# Mutations in a nanobody against a MarR family regulator

The target is a MarR family transcriptional regulator from Enterobacterales: MIYCKRVYESVSPEDGYRVLVDRLWPRGIKKTDLQYREWNKEVAPSNELRKWFHQNTDQFSAFIERYYQELNNNPQSWVALIEKAQQGNLTLLYSAKDAEHNQAQVLKAFIEENIQSLDK

The starting nanobody, numbered sequentially along its chain, is: QVQLQESGGGLVQPGGSLRLSCAASGFIFSNYLMSWVRQAPGEGREWVSSITGRSGAAFYAKSVKGRFTIARDNVKNTLYLLMDSLKSDDTAVYYCAKVSVDGGEVVYSWGQGTQVTVSS

Modelled complex:
Amino acid sequence: MIYCKRVYESVSPEDGYRVLVDRLWPRGIKKTDLQYREWNKEVAPSNELRKWFHQNTDQFSAFIERYYQELNNNPQSWVALIEKAQQGNLTLLYSAKDAEHNQAQVLKAFIEENIQSLDK
Amino acid sequence: QVQLQESGGGLVQPGGSLRLSCAASGFIFSNYLMSWVRQAPGEGREWVSSITGRSGAAFYAKSVKGRFTIARDNVKNTLYLLMDSLKSDDTAVYYCAKVSVDGGEVVYSWGQGTQVTVSS
């Protein structure tokens, strides 16, 4: 299963492989205090896309498409995450306040689509 | 060549339900994010919901979350919007949209729209 969880929430045994998918380190958390297996900055949206979305929060469908294009152009950043998702639970950690309209939710959908493609 | 034809709109009382449909042709439907966007009289277009191509991950605007359900049938090339607990603020023309990125620009292909009117 692939989960999305805010970095400020409690750790659960069901989280499995915990990967931070923010480009910038979350505010208010020391690196020694966050339980994570990987900080994958390269899979996060570019700084340009992140800044664009902050100014265009009503355009989530456009954010999805722009981020999908970035991910498709950088398979090295996420191919290993597919392996983790196939081996057990994968939790995508993020800091954004909006639990539904954020990059972790889009990345989850992207990985799930690419797992289906690999089964073919 | 992209053709999108919405249907299923109508007049309904507050608290009522409707199911919108969008027949799609001229592209490989399962490869694309599809969206519902609405426009009330005298207002700009407002994103309502999106669904990813193959994984079927669904995203909703906060104003409709919990009341609307987006769905797709990739065999019949049809997009749906199930609308429950309708309110007068939901009165609008509802458009089916294919969303893509061309040369870094987000490009929308629109249907003709279907009118939804919620009045007591």
């Amino acid at each position: 299963m692939i989960y999305c969880k805010r970095v400020y929430e409690s750790v659960s045994p069901e989280d499995g492989y915990r990967v931070l998918v923010d480009r910038l380190w979350p505010r208010g958390i020391k690196k020694t205090d966050l339980q994570y297996r990987e900080w994958n900055k390269e899979v996060a949206p570019s700084n340009e896309l992140r800044k664009w979305f902050h100014q265009n929060t009503d355009q989530f469908s456009a954010f999805i498409e722009r981020y999908y294009q970035e991910l498709n152009n950088n398979p090295q950043s996420w191919v290993a995450l597919i392996e983790k998702a196939q081996q057990g639970n994968l939790t995508l950690l993020y800091s954004a306040k909006d639990a539904e309209h954020n990059q972790a939710q889009v990345l989850k959908a992207f990985i799930e689509e690419n797992i289906q493609s690999l089964d073919k | 060549q992209v053709q999108l034809q919405e249907s299923g709109g109508g007049l309904v009382q507050p608290g009522g339900s409707l199911r919108l449909s969008c027949a799609a042709s001229g592209f490989i439907f399962s490869n694309y994010l599809m969206s519902w966007v609405r426009q009330a009289p005298g207002e700009g277009r407002e994103w309502v919901s999106s669904i990813t191509g193959r994984s079927g991950a669904a995203f909703y605007a906060k104003s409709v979350k919990g009341r609307f359900t987006i769905a797709r049938d990739n065999v019949k090339n049809t997009l749906y919007l199930l609308m429950d607990s309708l309110k007068s603020d939901d009165t609008a023309v509802y458009y089916c949209a294919k969303v893509s990125v061309d040369g870094g620009e987000v490009v929308y292909s629109w249907g003709q729209g279907t009118q939804v009117t919620v009045s007591s």

All structures and binding effects described here come from computation, not measurement.

1. Could V101K, in CDR3, cost the binder some of its grip on the target? Yes, the predicted grip loosens greatly. Binder V101 rests against E65 and Q69 on a target helix, whereas the lysine mutant cannot be placed reliably on the target. A positive charge might seem a natural partner for E65, but lysine may be too long for this spot. The starting design remains the baseline.

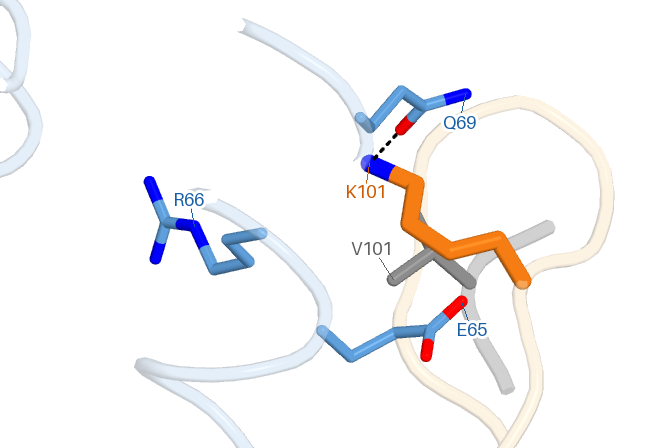
V101K is shown near target E65, R66 and Q69, with the old side chain in gray, the new one in orange and the target's residues in blue. The close-ups each come from a single predicted structure, whose polar contacts are dashed; the discussion ignores those that don't recur across predictions.

2. So if I introduce G104A in CDR3, does binding go down? No, it is predicted to go up. The glycine's backbone hydrogen bond to target R66 disappears, and the alanine makes no lasting contact, but neighbouring binder G103 gains a backbone hydrogen bond to target Q69. Alanine is less flexible than glycine and may settle the loop into a more useful shape. G104A joins the baseline.

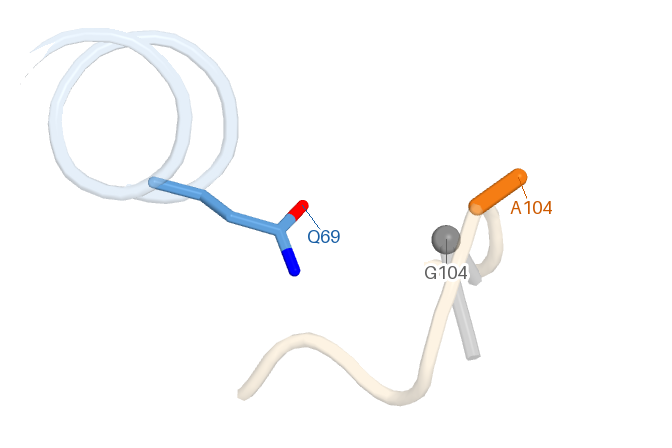
G104A is shown with target Q69.

3. Is G103Y, one residue earlier, affinity-enhancing, affinity-reducing or affinity-neutral? Strongly affinity-reducing, by prediction. Binder G103 supplies the new backbone bond to target Q69, and with tyrosine there, no dependable binding arrangement emerges. The loop may need glycine's backbone freedom or lack room for a ring. Glycine stays.

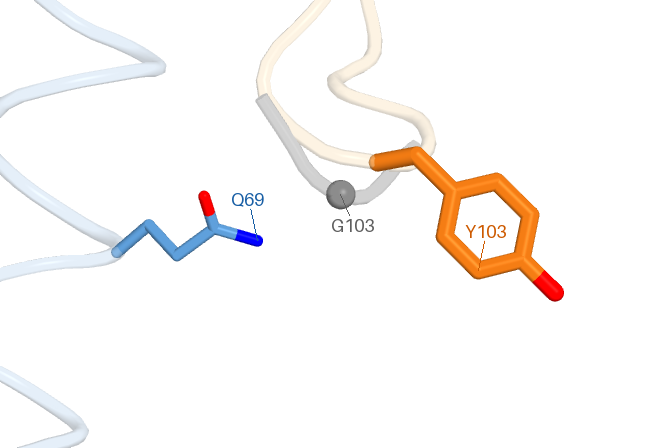
G103Y is shown with target Q69.

4. Can you tell me whether binding gets worse or better with T52L in CDR2? Much worse, the prediction says. Binder T52 hydrogen-bonds to target E113, while the mutant's position on the target is uncertain. Leucine removes the hydroxyl and adds bulk, and either could be responsible. The baseline keeps threonine.

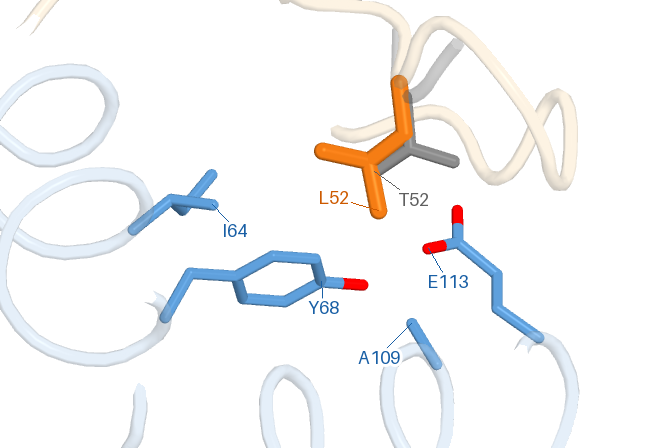
T52L is shown among target I64, Y68, A109 and E113.

5. What impact does G53R, in CDR2, have on binding strength? Computed binding strength increases. The glycine only grazes target E113, whereas arginine forms a salt bridge with target E65 and lies against target Y68. Its charged tip suits the carboxylate and its long side chain suits the aromatic ring, which probably explains the gain. G53R is carried forward alongside G104A.

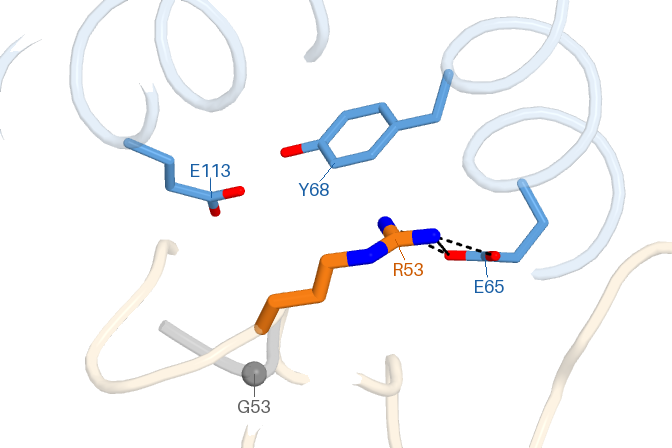
G53R is shown with target E65, Y68 and E113.

6. Could F59T, in CDR2, weaken the binder's hold? Yes, the modelled hold weakens sharply. The ring of binder F59 nestles against target F60, I64 and Q105, a largely hydrophobic patch. The threonine mutant has no trustworthy placement, plausibly because a small polar side chain cannot cover that surface. Phenylalanine is retained.

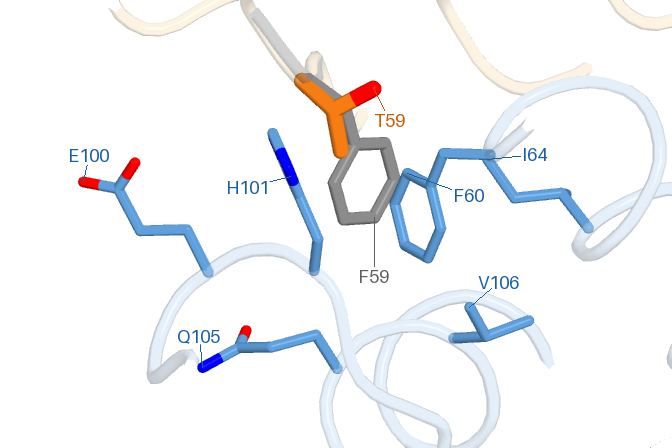
F59T is shown with target F60, I64, E100, H101, Q105 and V106.

7. If I introduce V106Y in CDR3, does binding drop? Yes, predicted binding drops steeply. Tyrosine keeps the valine's contacts with target A62 and R66, and adds hydrogen bonds to R66 and the backbone of A62. Elsewhere, however, binder R53 leaves target Y68 and binder G103 loses its bond to target Q69. Fitting the larger ring seems to disturb more than the new bonds repay, and valine stays.

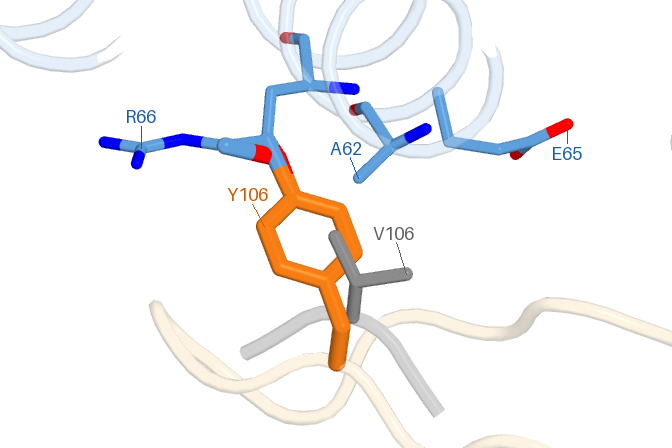
Binder mutation V106Y is shown beside target A62, E65 and R66.

8. Does V101S, in CDR3, count as affinity-enhancing, affinity-reducing or affinity-neutral? Affinity-enhancing, as modelled. Valine simply leans on target E65 and Q69, while serine keeps the Q69 contact and hydrogen-bonds to E65 through both backbone and side chain. Binder S35 and S50 also gain hydrogen bonds to target S61, and binder T52 meets target Y68, although the bonds from binder G103 to target Q69 and binder Y108 to target S61 are lost. A small polar residue may let the whole interface seat more favorably. V101S enters the baseline with G53R and G104A.

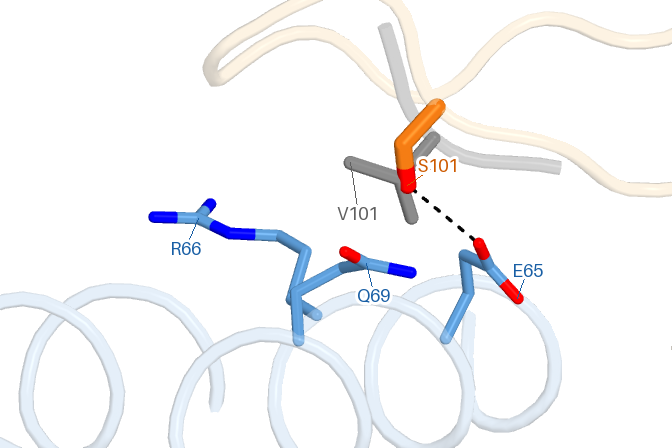
V101S is shown with target E65, R66 and Q69.

9. Does binding get worse or better with R54Y in CDR2? Worse, according to the prediction. Binder R54 sits near target K120, another positive charge. Tyrosine removes that apparent repulsion and rests against target E113, so the contacts do not explain the decline. Arginine remains.

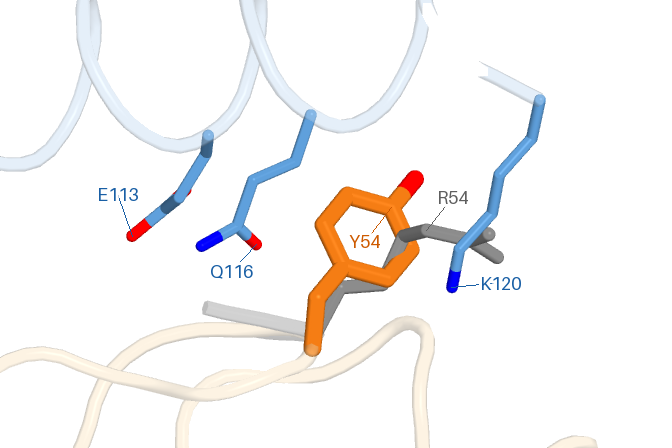
R54Y is shown near target E113, Q116 and K120.

10. How does F59I, in CDR2, affect binding strength? Predicted strength decreases greatly. In this baseline, binder F59 touches target F60, I64, Q105 and V106, but the isoleucine mutant yields no convincing complex. Hydrophobicity alone appears insufficient, and the patch probably favors the reach and flat shape of the phenyl ring. The baseline is unchanged.

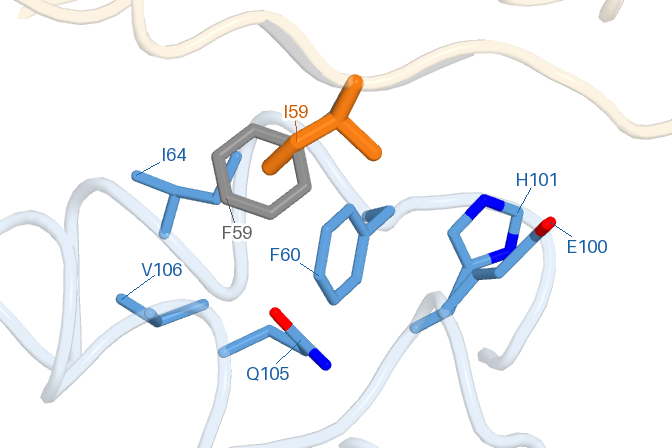
F59I, laid onto the earlier design's pose, is shown with target F60, I64, E100, H101, Q105 and V106.

11. Could S100K, in CDR3, cost the binder some grip? Yes, the grip is expected to loosen. Lysine, like serine, only brushes target E65 and makes no salt bridge. Binder G103 regains its backbone bond to target Q69, but binder L33 in CDR1 loses contact with E65. The longer side chain may unsettle nearby packing without finding a partner for its charge. Serine is kept.

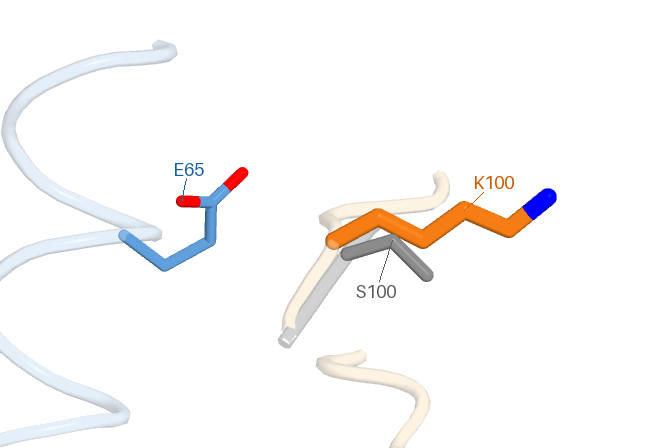
S100K is shown beside target E65.

12. So if I introduce S100R instead, does binding go down? Yes, computed binding falls. Arginine also does no more than skim target E65, and although binder S101 now presses against that residue, binder L33 again loses touch with it. The shared loss suggests that long, positive side chains here disrupt packing around E65. The baseline retains S100.

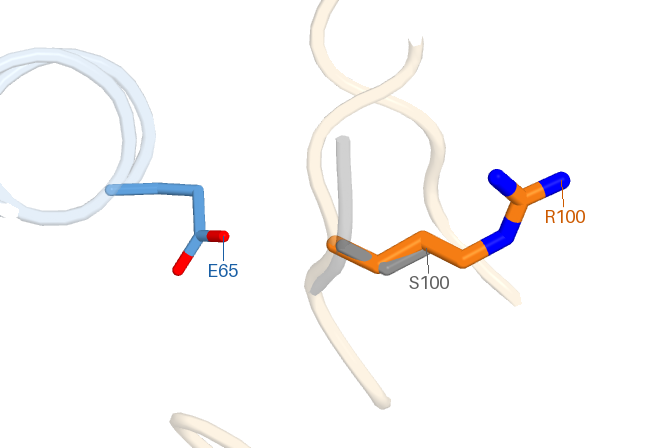
S100R is shown beside target E65.

13. Would S101K, in CDR3, enhance affinity, reduce it or leave it alone? It is predicted to reduce it severely. Binder S101 hydrogen-bonds to target E65 and touches target Q69, whereas the lysine mutant again has no well-defined place on the target. This site seems to favor a compact hydrogen-bonding group over a long chain, even one of complementary charge. Serine stays.

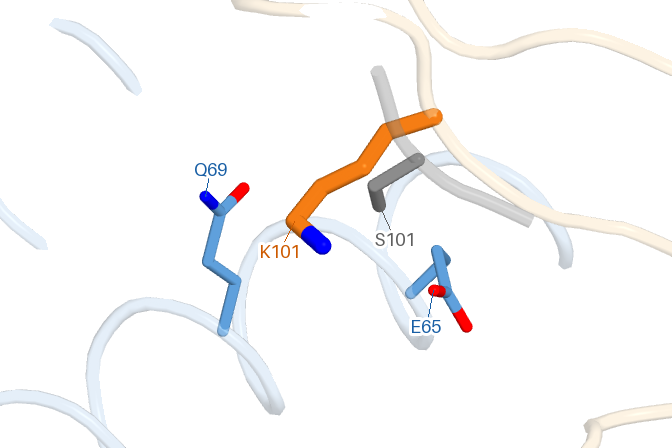
S101K is shown with target E65 and Q69.

14. Can you tell me whether the S101L mutant binds worse or better? Worse, as modelled. Leucine lies against target E65 and Q69 but lacks serine's hydrogen bonds to E65. The wider contacts revert to those seen with valine: binder S35 and S50 release target S61 and binder T52 leaves target Y68, while binder G103 and Y108 recover their bonds to target Q69 and S61, respectively. This supports the idea that serine's small size and polarity shape the fit beyond its own site. The mutation is dropped.

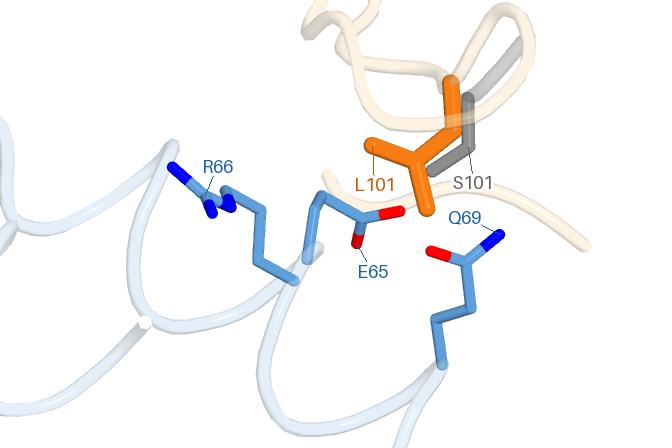
S101L is shown with target E65, R66 and Q69.

15. What does S50I, in CDR2, do to binding strength? The expected strength falls a long way. Binder S50 hydrogen-bonds to target S61, and with isoleucine the complex cannot be modelled with any certainty. A branched hydrophobic side chain has no hydroxyl to offer and may crowd this polar contact. S50 remains in the baseline.

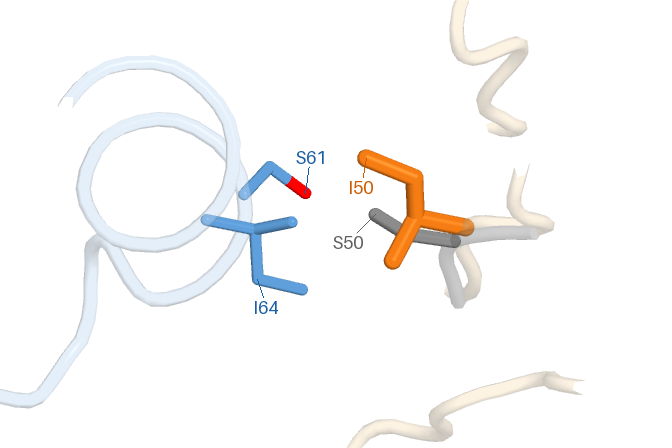
S50I is shown near target S61 and I64.

16. Could F59W, in CDR2, loosen the binder's grip? Yes, the predicted grip is far looser. Tryptophan keeps contact with target F60, I64 and V106, trades target Q105 for H101 and A109, and hydrogen-bonds to the backbone of target E100. Yet binder L33, S50 and T52 lose their respective contacts with target E65, S61 and Y68. The bigger ring probably shifts the binder enough to spoil the fit elsewhere. Phenylalanine stays.

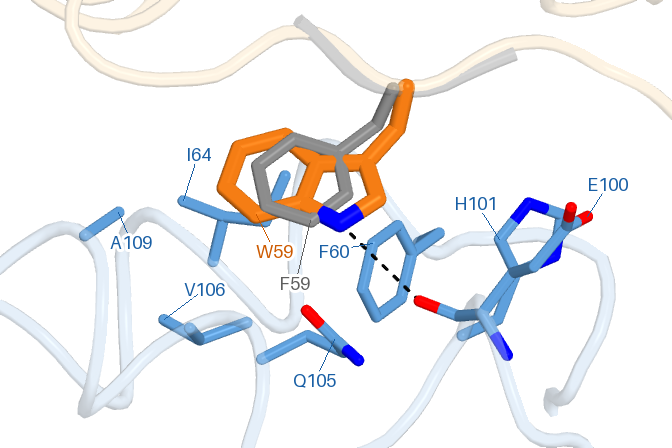
F59W is shown among target F60, I64, E100, H101, Q105, V106 and A109.

The best design overall carries G53R, V101S and G104A. It is predicted to bind far better than the starting nanobody, through a confidently modelled interface.

Its sequence is: QVQLQESGGGLVQPGGSLRLSCAASGFIFSNYLMSWVRQAPGEGREWVSSITRRSGAAFYAKSVKGRFTIARDNVKNTLYLLMDSLKSDDTAVYYCAKVSSDGAEVVYSWGQGTQVTVSS

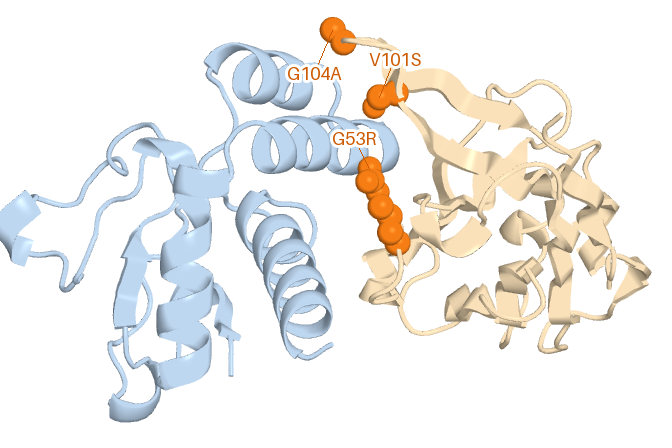
The whole final complex is shown with the target in pale blue, the binder in pale orange and the side chains changed by G53R, V101S and G104A as orange spheres.

What does this target want from a binder? The predictions favor phenylalanine at binder position 59, covering target F60, I64, Q105 and V106, since smaller, aliphatic and larger replacements all fare much worse. Around target E65, they favor arginine at binder position 53 for a salt bridge and serine at 101 for hydrogen bonds. They also favor small hydroxyl-bearing residues at binder positions 50 and 52, facing target S61 and Y68. In CDR3, the preferred residues are serine at 100, glycine at 103, alanine at 104 and a compact valine at 106.

The binder's framework contributes to the modelled interface too, although no mutant tests it. W47 rests against target F60 and H101, the backbone of Y60 bonds to target H101, and binder K62 and K65 form salt bridges with target D98 and E100.

The predictions disfavor extra bulk at binder positions 50, 52, 101, 103 and 106, tyrosine in place of R54, and positive charges placed at 100 or 101 merely because target E65 is near. They favor side chains that preserve the surrounding fit over ones that add local contacts at its expense.